# Mutating a minibinder against a Bacillus DUF488 protein

The target, a DUF488 domain-containing protein from the Bacillus cereus group: MNGTLYCVCISRIKDLPDIDLKFFAVRVKKFLPDGWEYIDSLAPSKRLFSDTQNFKKEGSWNEESFQKFYKPRFRDEITNNHQAKADLKRMVLELRSGKDVAFACYCGNHQICHRGIIGEIFENVGFQVIYI

The starting minibinder, 92 residues long: NREEARRRFRRVFRRHFRPLFEHSELRGIADFLADVAFEQYLRATGGGGLDPAAIARYLREQRRDALEFIRYDAGDQVSDELLEELERAIFQ

Computed backbone of the complex, before any changes:
């Protein structure tokens, strides 16, 4: 039986069960909590983040711009990133061994952030994903 | 003990980063940063001084990194106006 992927908001990591493999997918490493592994390969690039902020300034950041702009760009970034593919493979192997995995970022709404995109990737290949 | 140490550290942290605690949308960030900063402080000092002045000196050194974290990793929860407000308040 496969483990469960927990896609968690960083403010909710205290609500997680006991999990061995815990990835912190952020740009700024400085505040990495104990027991978490820093994974910048699965966080959006500074350029993608900056472009997203421009949408917000113009009042055009919404589900449509997320689906049409952000999601394809983020998928392209991880597909073209050797380390991102290696980190995804680690998650798959852990889940297939029956162990849970945690994947955290800060955004408050997983439906318009990279935490949701990662979760969707794993759902599409048949893993159970819980969003916190 | 560790819980008392945490309470003392967080009291200084809240005072130093007060703007984070004045905005409800930042409470999760504020709590997260306080907890991680406490653990890092203990490691940096070997479990040492809980003197408020020592904690405050440590936190002044963390201000830029904390603001960068808010900007780059939590920026979808924070407007540009709020970021500028935080920068002014924290770096005064």

The site consisted mostly of target loops, one running through Val26, Arg27, Val28, Lys30, Phe31, Pro33 and Asp34, and another carrying Tyr106 and Cys107. The target's Ile10, Phe24 and Phe49 added hydrophobic surface, and the binder met the site with its second and third helices. Every structure and binding outcome here was computed, and none was measured.

Trial 1. Phe21→Tyr in helix 1 and Ala37→Ser in helix 2 together came out ahead of the start in the prediction, making this the current lead. Position 21 had no consistent target contact before or after, while Ser37 newly grazed the target's Phe31. That hardly explains the gain, and neither mutation can be credited alone.

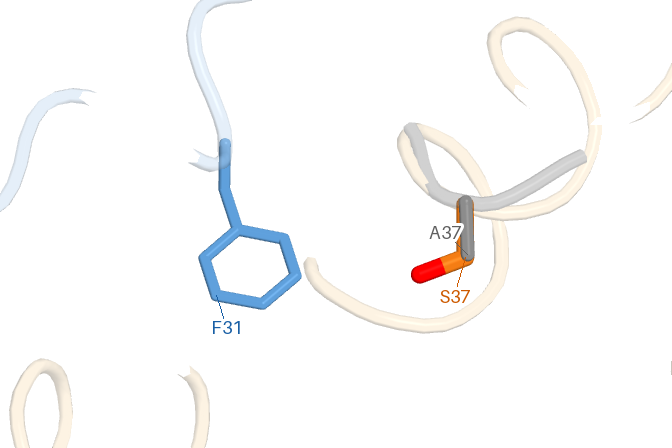
Ala37→Ser beside target Phe31, with the old side chain in gray, the new one in orange and the target in blue. In every panel, a dashed line is a polar contact in that particular model; some don't hold up in repeat predictions, and the text doesn't count them.

Trial 2. Asp73→Asn in helix 3 was predicted to make little difference and was not kept. Aspartate had hydrogen bonded to the backbone of target Arg27 and Val28. Asparagine kept only the Arg27 bond, along with packing against target Val26. Binder Ala66 also left target Phe31, but a new salt bridge from binder Asp65 to target Lys30 may have compensated.

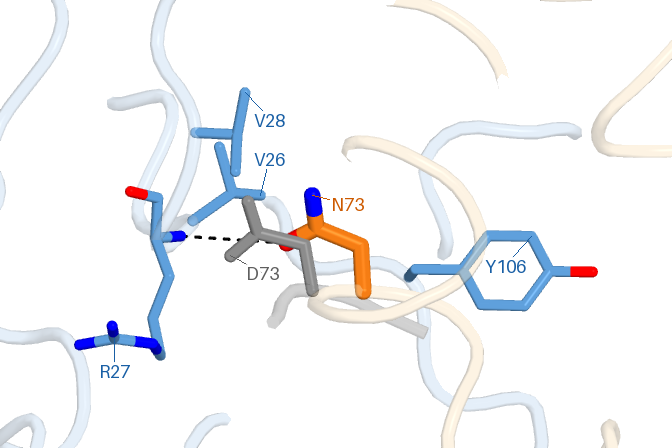
Asp73→Asn with target Val26, Arg27, Val28 and Tyr106.

Trial 3. Asp65→Lys in helix 3 was computed to be strongly unfavorable. Aspartate had rested against target Lys30 and Phe31, whereas the lysine variant had no reliable bound arrangement. Repulsion between the new positive charge and Lys30 is a plausible cause.

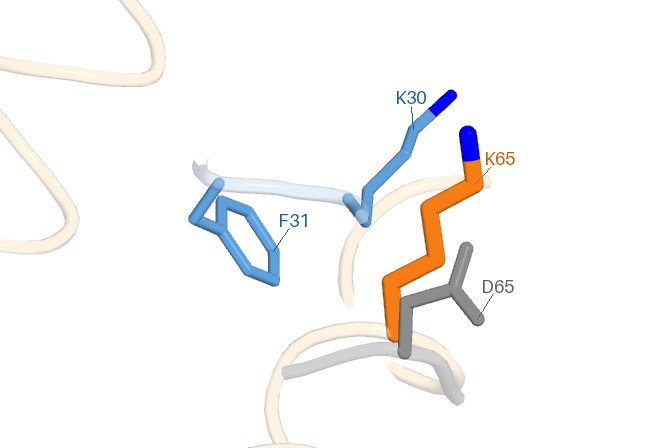
Asp65→Lys, overlaid on the earlier design's pose, near target Lys30 and Phe31.

Trial 4. Asp65→Ala was predicted to boost binding and joined the current lead. Alanine still touched target Lys30 and Phe31, so those contacts needed no negative charge. A small neutral side chain may avoid both lysine's repulsion and the cost of stripping water from aspartate beside an aromatic ring.

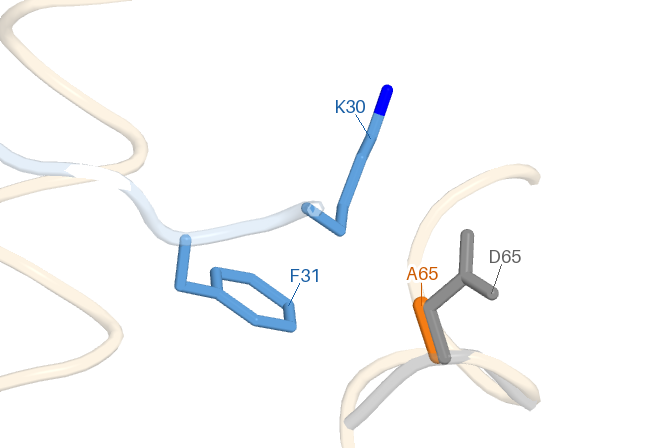
Asp65→Ala next to target Lys30 and Phe31.

Trial 5. With Tyr72→Glu in helix 3, the design came out behind in the prediction. Tyrosine had lain against target Val28 and Phe49. Glutamate kept Val28 and gained a salt bridge and a backbone hydrogen bond to target Arg27, while binder Glu68 also reached Val28. These additions apparently could not replace the aromatic packing on Phe49.

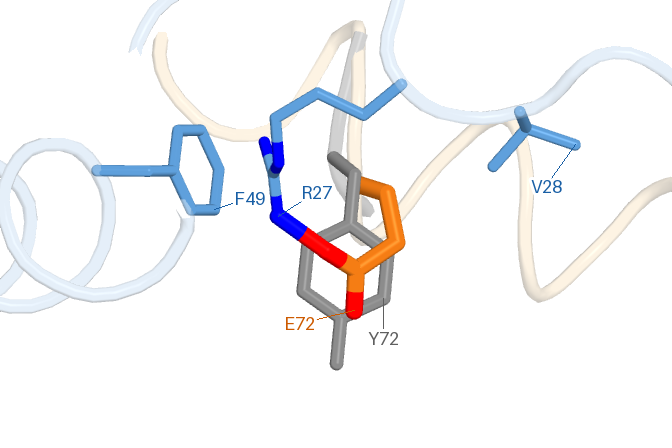
Tyr72→Glu among target Arg27, Val28 and Phe49.

Trial 6. Ser37→Gly in helix 2 and Asp76→Glu in helix 3 were predicted to diminish binding sharply. Asp76 had sat against target Cys107 and hydrogen bonded to the backbone of Gly108. The longer glutamate lost that bond and only skimmed the surface. Glycine gave up a faint contact with target Phe31 and may have loosened its helix, so either mutation could be responsible.

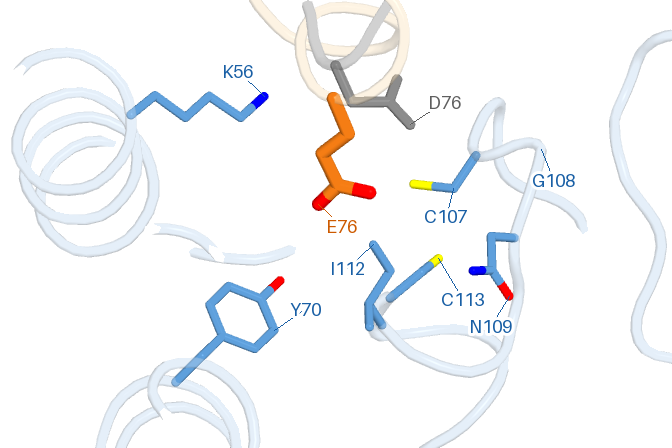
Asp76→Glu with nearby target residues, including Lys56, Cys107 and Gly108.

Trial 7. Gly28→Glu in helix 2 was computed to be favorable and was carried forward. The position kept its backbone hydrogen bond to target Tyr106, and the new side chain reached target Ser11, although binder Phe32 lost contact with target Phe31. The added packing may have helped, as may glutamate's greater preference for helices.

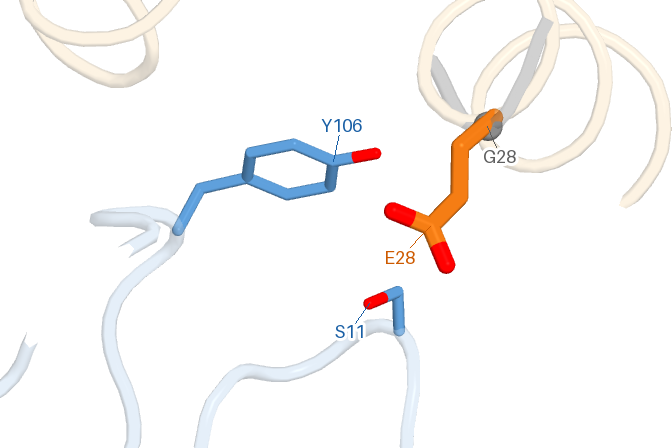
Gly28→Glu alongside target Ser11 and Tyr106.

Trial 8. Leu33→Ser in helix 2, paired with Phe69→Met in helix 3, fell far behind in the prediction. Both original residues had pressed on target Phe31, and Phe69 also met target Phe24, Val28 and Tyr106. The variant could not be placed with confidence. A small polar group and a flexible chain probably filled this hydrophobic center poorly, though their effects were not separated.

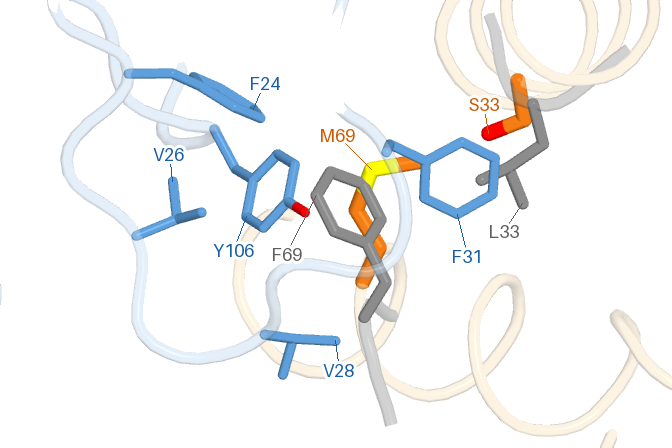
Leu33→Ser and Phe69→Met with target Phe24, Val26, Val28, Phe31 and Tyr106.

Trial 9. Glu68→Ile and Arg71→Glu, both in helix 3, were predicted to be very harmful. Glu68 had only brushed target Val28, and Arg71 target Phe49, yet no dependable complex emerged for the variant. Such light contacts do not explain so large a loss.

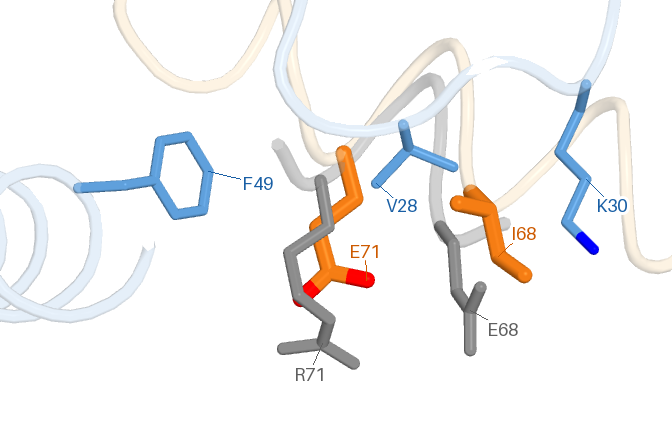
Glu68→Ile and Arg71→Glu near target Val28, Lys30 and Phe49.

Trial 10. In helix 2, Phe32→Leu with Gln40→Phe was computed to be highly unfavorable. Phe32 had spanned target Ile10, Phe24, Pro33 and Tyr106, and Gln40 had hydrogen bonded to the backbone of target Lys30. The variant's placement was uncertain. Leucine covers less surface and a phenylalanine side chain cannot make that bond, so both mutations are suspects.

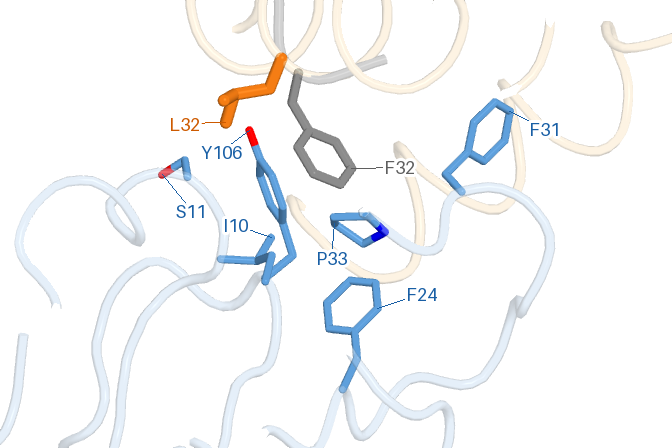
Phe32→Leu, overlaid on the earlier design's pose, with target residues including Ile10, Phe24, Pro33 and Tyr106.

Trial 11. Arg43→Lys in helix 2 was predicted to be harmless but no improvement, so arginine stayed. Both side chains formed a salt bridge with target Asp34, suggesting that either positive group can serve here.

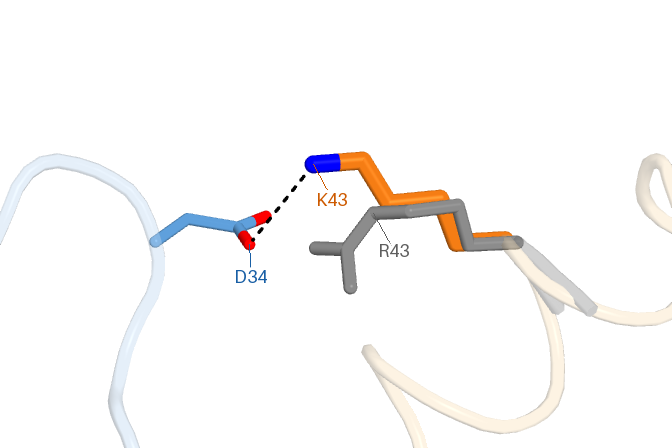
Arg43→Lys opposite target Asp34.

Trial 12. Gly75→Pro in helix 3 was predicted to diminish binding. Glycine had grazed target Lys56, while proline leaned on target Phe49, and binder Phe69 gained target Ile10. However, binder Asp76 lost its hold on target Cys107 and Gly108, and binder Glu28 lost its bond to target Tyr106. Proline's rigid ring may have distorted the helix and shifted the fit.

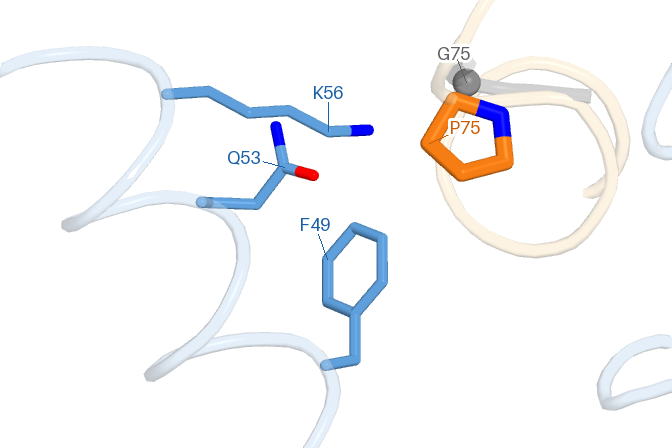
Gly75→Pro with target Phe49, Gln53 and Lys56.

Trial 13. Val36→Thr in helix 2 came out about level in the prediction and was not adopted. Threonine, similar to valine in shape, preserved the packing on target Phe31 and Pro33. New contacts from binder Glu39 to target Asp34 and from binder Gln62 to target Lys30 brought no clear benefit.

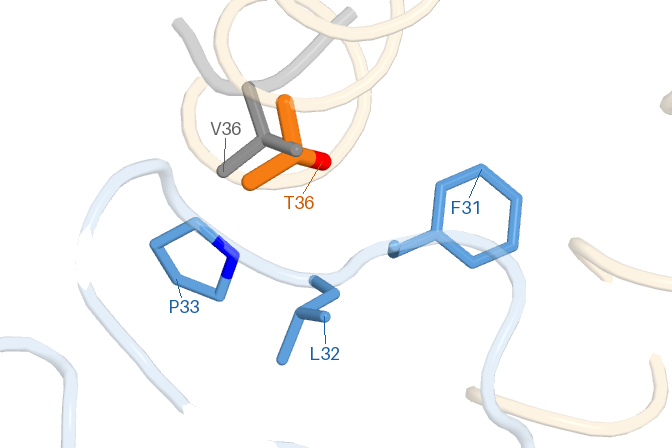
Val36→Thr beside target Phe31, Leu32 and Pro33.

Trial 14. Leu33→Met in helix 2 was predicted to be helpful and became part of the current lead. Like leucine, methionine lay against target Phe31. Binder Gln62 gained packing on target Lys30, while binder Ala65 and Gln77 lost theirs on target Phe31 and Tyr106, respectively. A flexible but still hydrophobic side chain may fit Phe31 better, though these mixed changes leave the reason open.

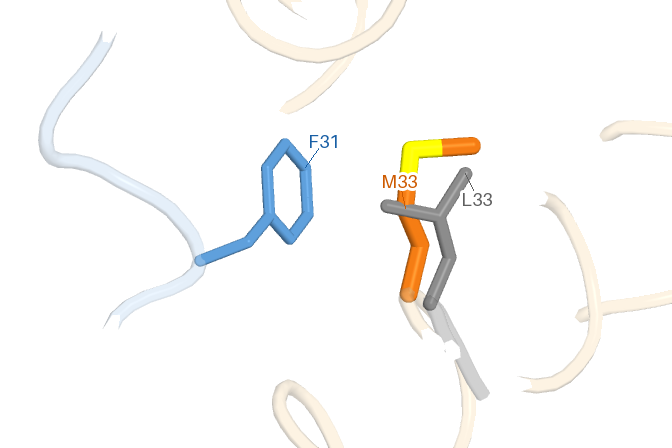
Leu33→Met next to target Phe31.

Trial 15. Ile70→Thr in helix 3 came out far behind in the prediction. Neither residue consistently touched the target, yet hydrogen bonds vanished between binder Ile29 and Gln77 and target Tyr106, and between binder Asp80 and target Gln53. Isoleucine may support the binder's own fold, holding those residues in place.

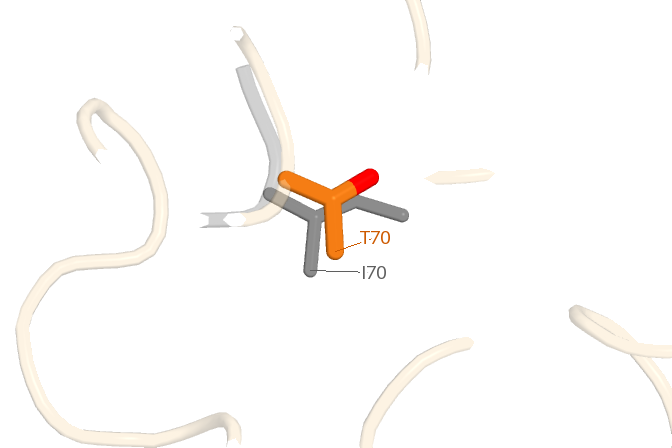
Ile70→Thr, with no target residue close enough to be drawn.

Trial 16. Arg71→Tyr in helix 3 was computed to be unfavorable. Both side chains rested on target Phe49, and binder Tyr72 gained contact with target Val28. But binder Phe32, Phe69 and Gln77 all lost contacts with target Tyr106, suggesting that making room for the ring disturbed the interface elsewhere.

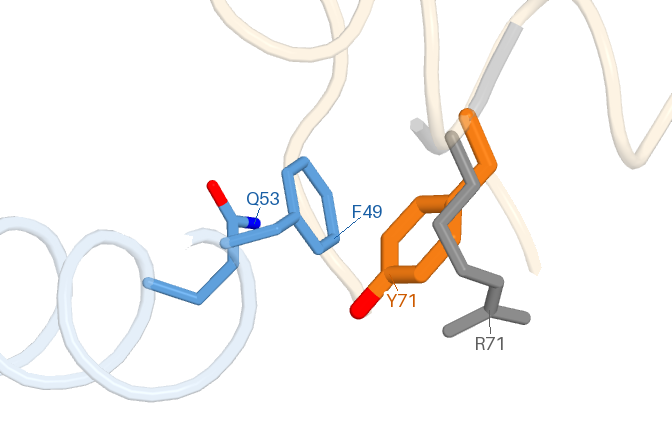
Arg71→Tyr near target Phe49 and Gln53.

Trial 17. Arg43→Lys, now in the design containing Met33, was again predicted to be neutral and was not kept. The salt bridge to target Asp34 persisted, as it had before.

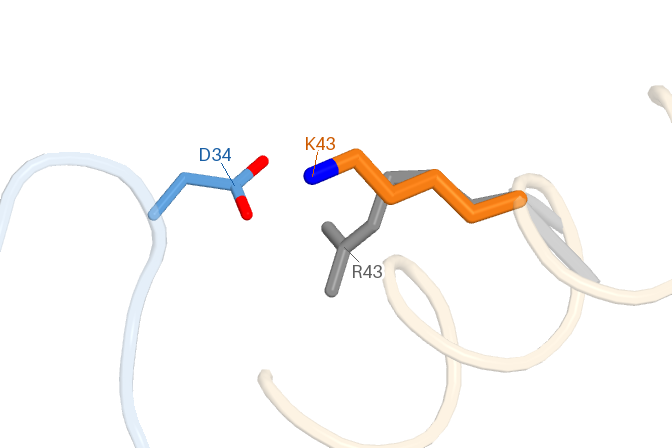
Arg43→Lys with target Asp34.

The best design came from trial 14 and carried Phe21→Tyr, Gly28→Glu, Leu33→Met, Ala37→Ser and Asp65→Ala. It came out far ahead of the start in the prediction, with a confidently modelled interface.

Its sequence: NREEARRRFRRVFRRHFRPLYEHSELREIADFMADVSFEQYLRATGGGGLDPAAIARYLREQRRAALEFIRYDAGDQVSDELLEELERAIFQ

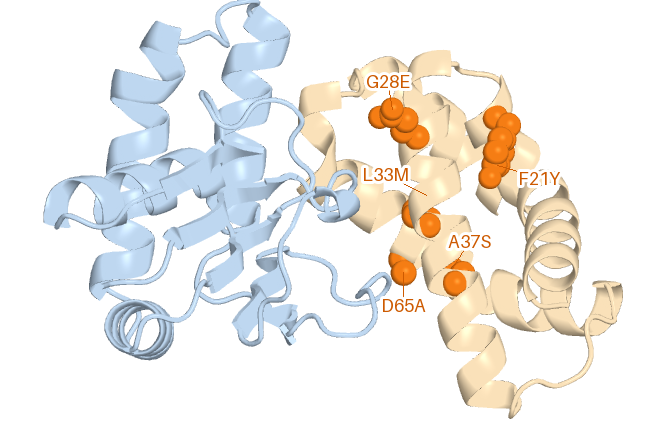
The whole final complex, with the target in pale blue, the binder in pale orange and side chains that differ from the start as orange spheres.

For this target, the predictions favored a hydrophobic center, with binder Phe32 and Phe69 both spanning target Phe24, Phe31 and Tyr106. Around target Lys30 and Phe31, they preferred methionine to leucine at binder position 33, accepted valine or threonine at 36, and favored small, neutral alanine at 65. Glutamate did better than glycine at binder position 28, and binder Arg71 and Tyr72 were the preferred partners for target Phe49.

Polar contacts surrounded that center. Binder Gln40, Asp73, Asp76 and Gln77 hydrogen bonded to the target's loop backbones, with asparagine tolerated at 73, and either arginine or lysine at 43 paired with target Asp34.

In the binder, the predictions argued against lysine at 65, threonine at 70, tyrosine at 71, glutamate at 72 and proline at 75. Replacing either central phenylalanine or lengthening Asp76 also looked risky, though each was tested only alongside another mutation. Several of the designs that fell behind had loosened their grip on target Tyr106 through Gly108, so that loop appears worth keeping engaged.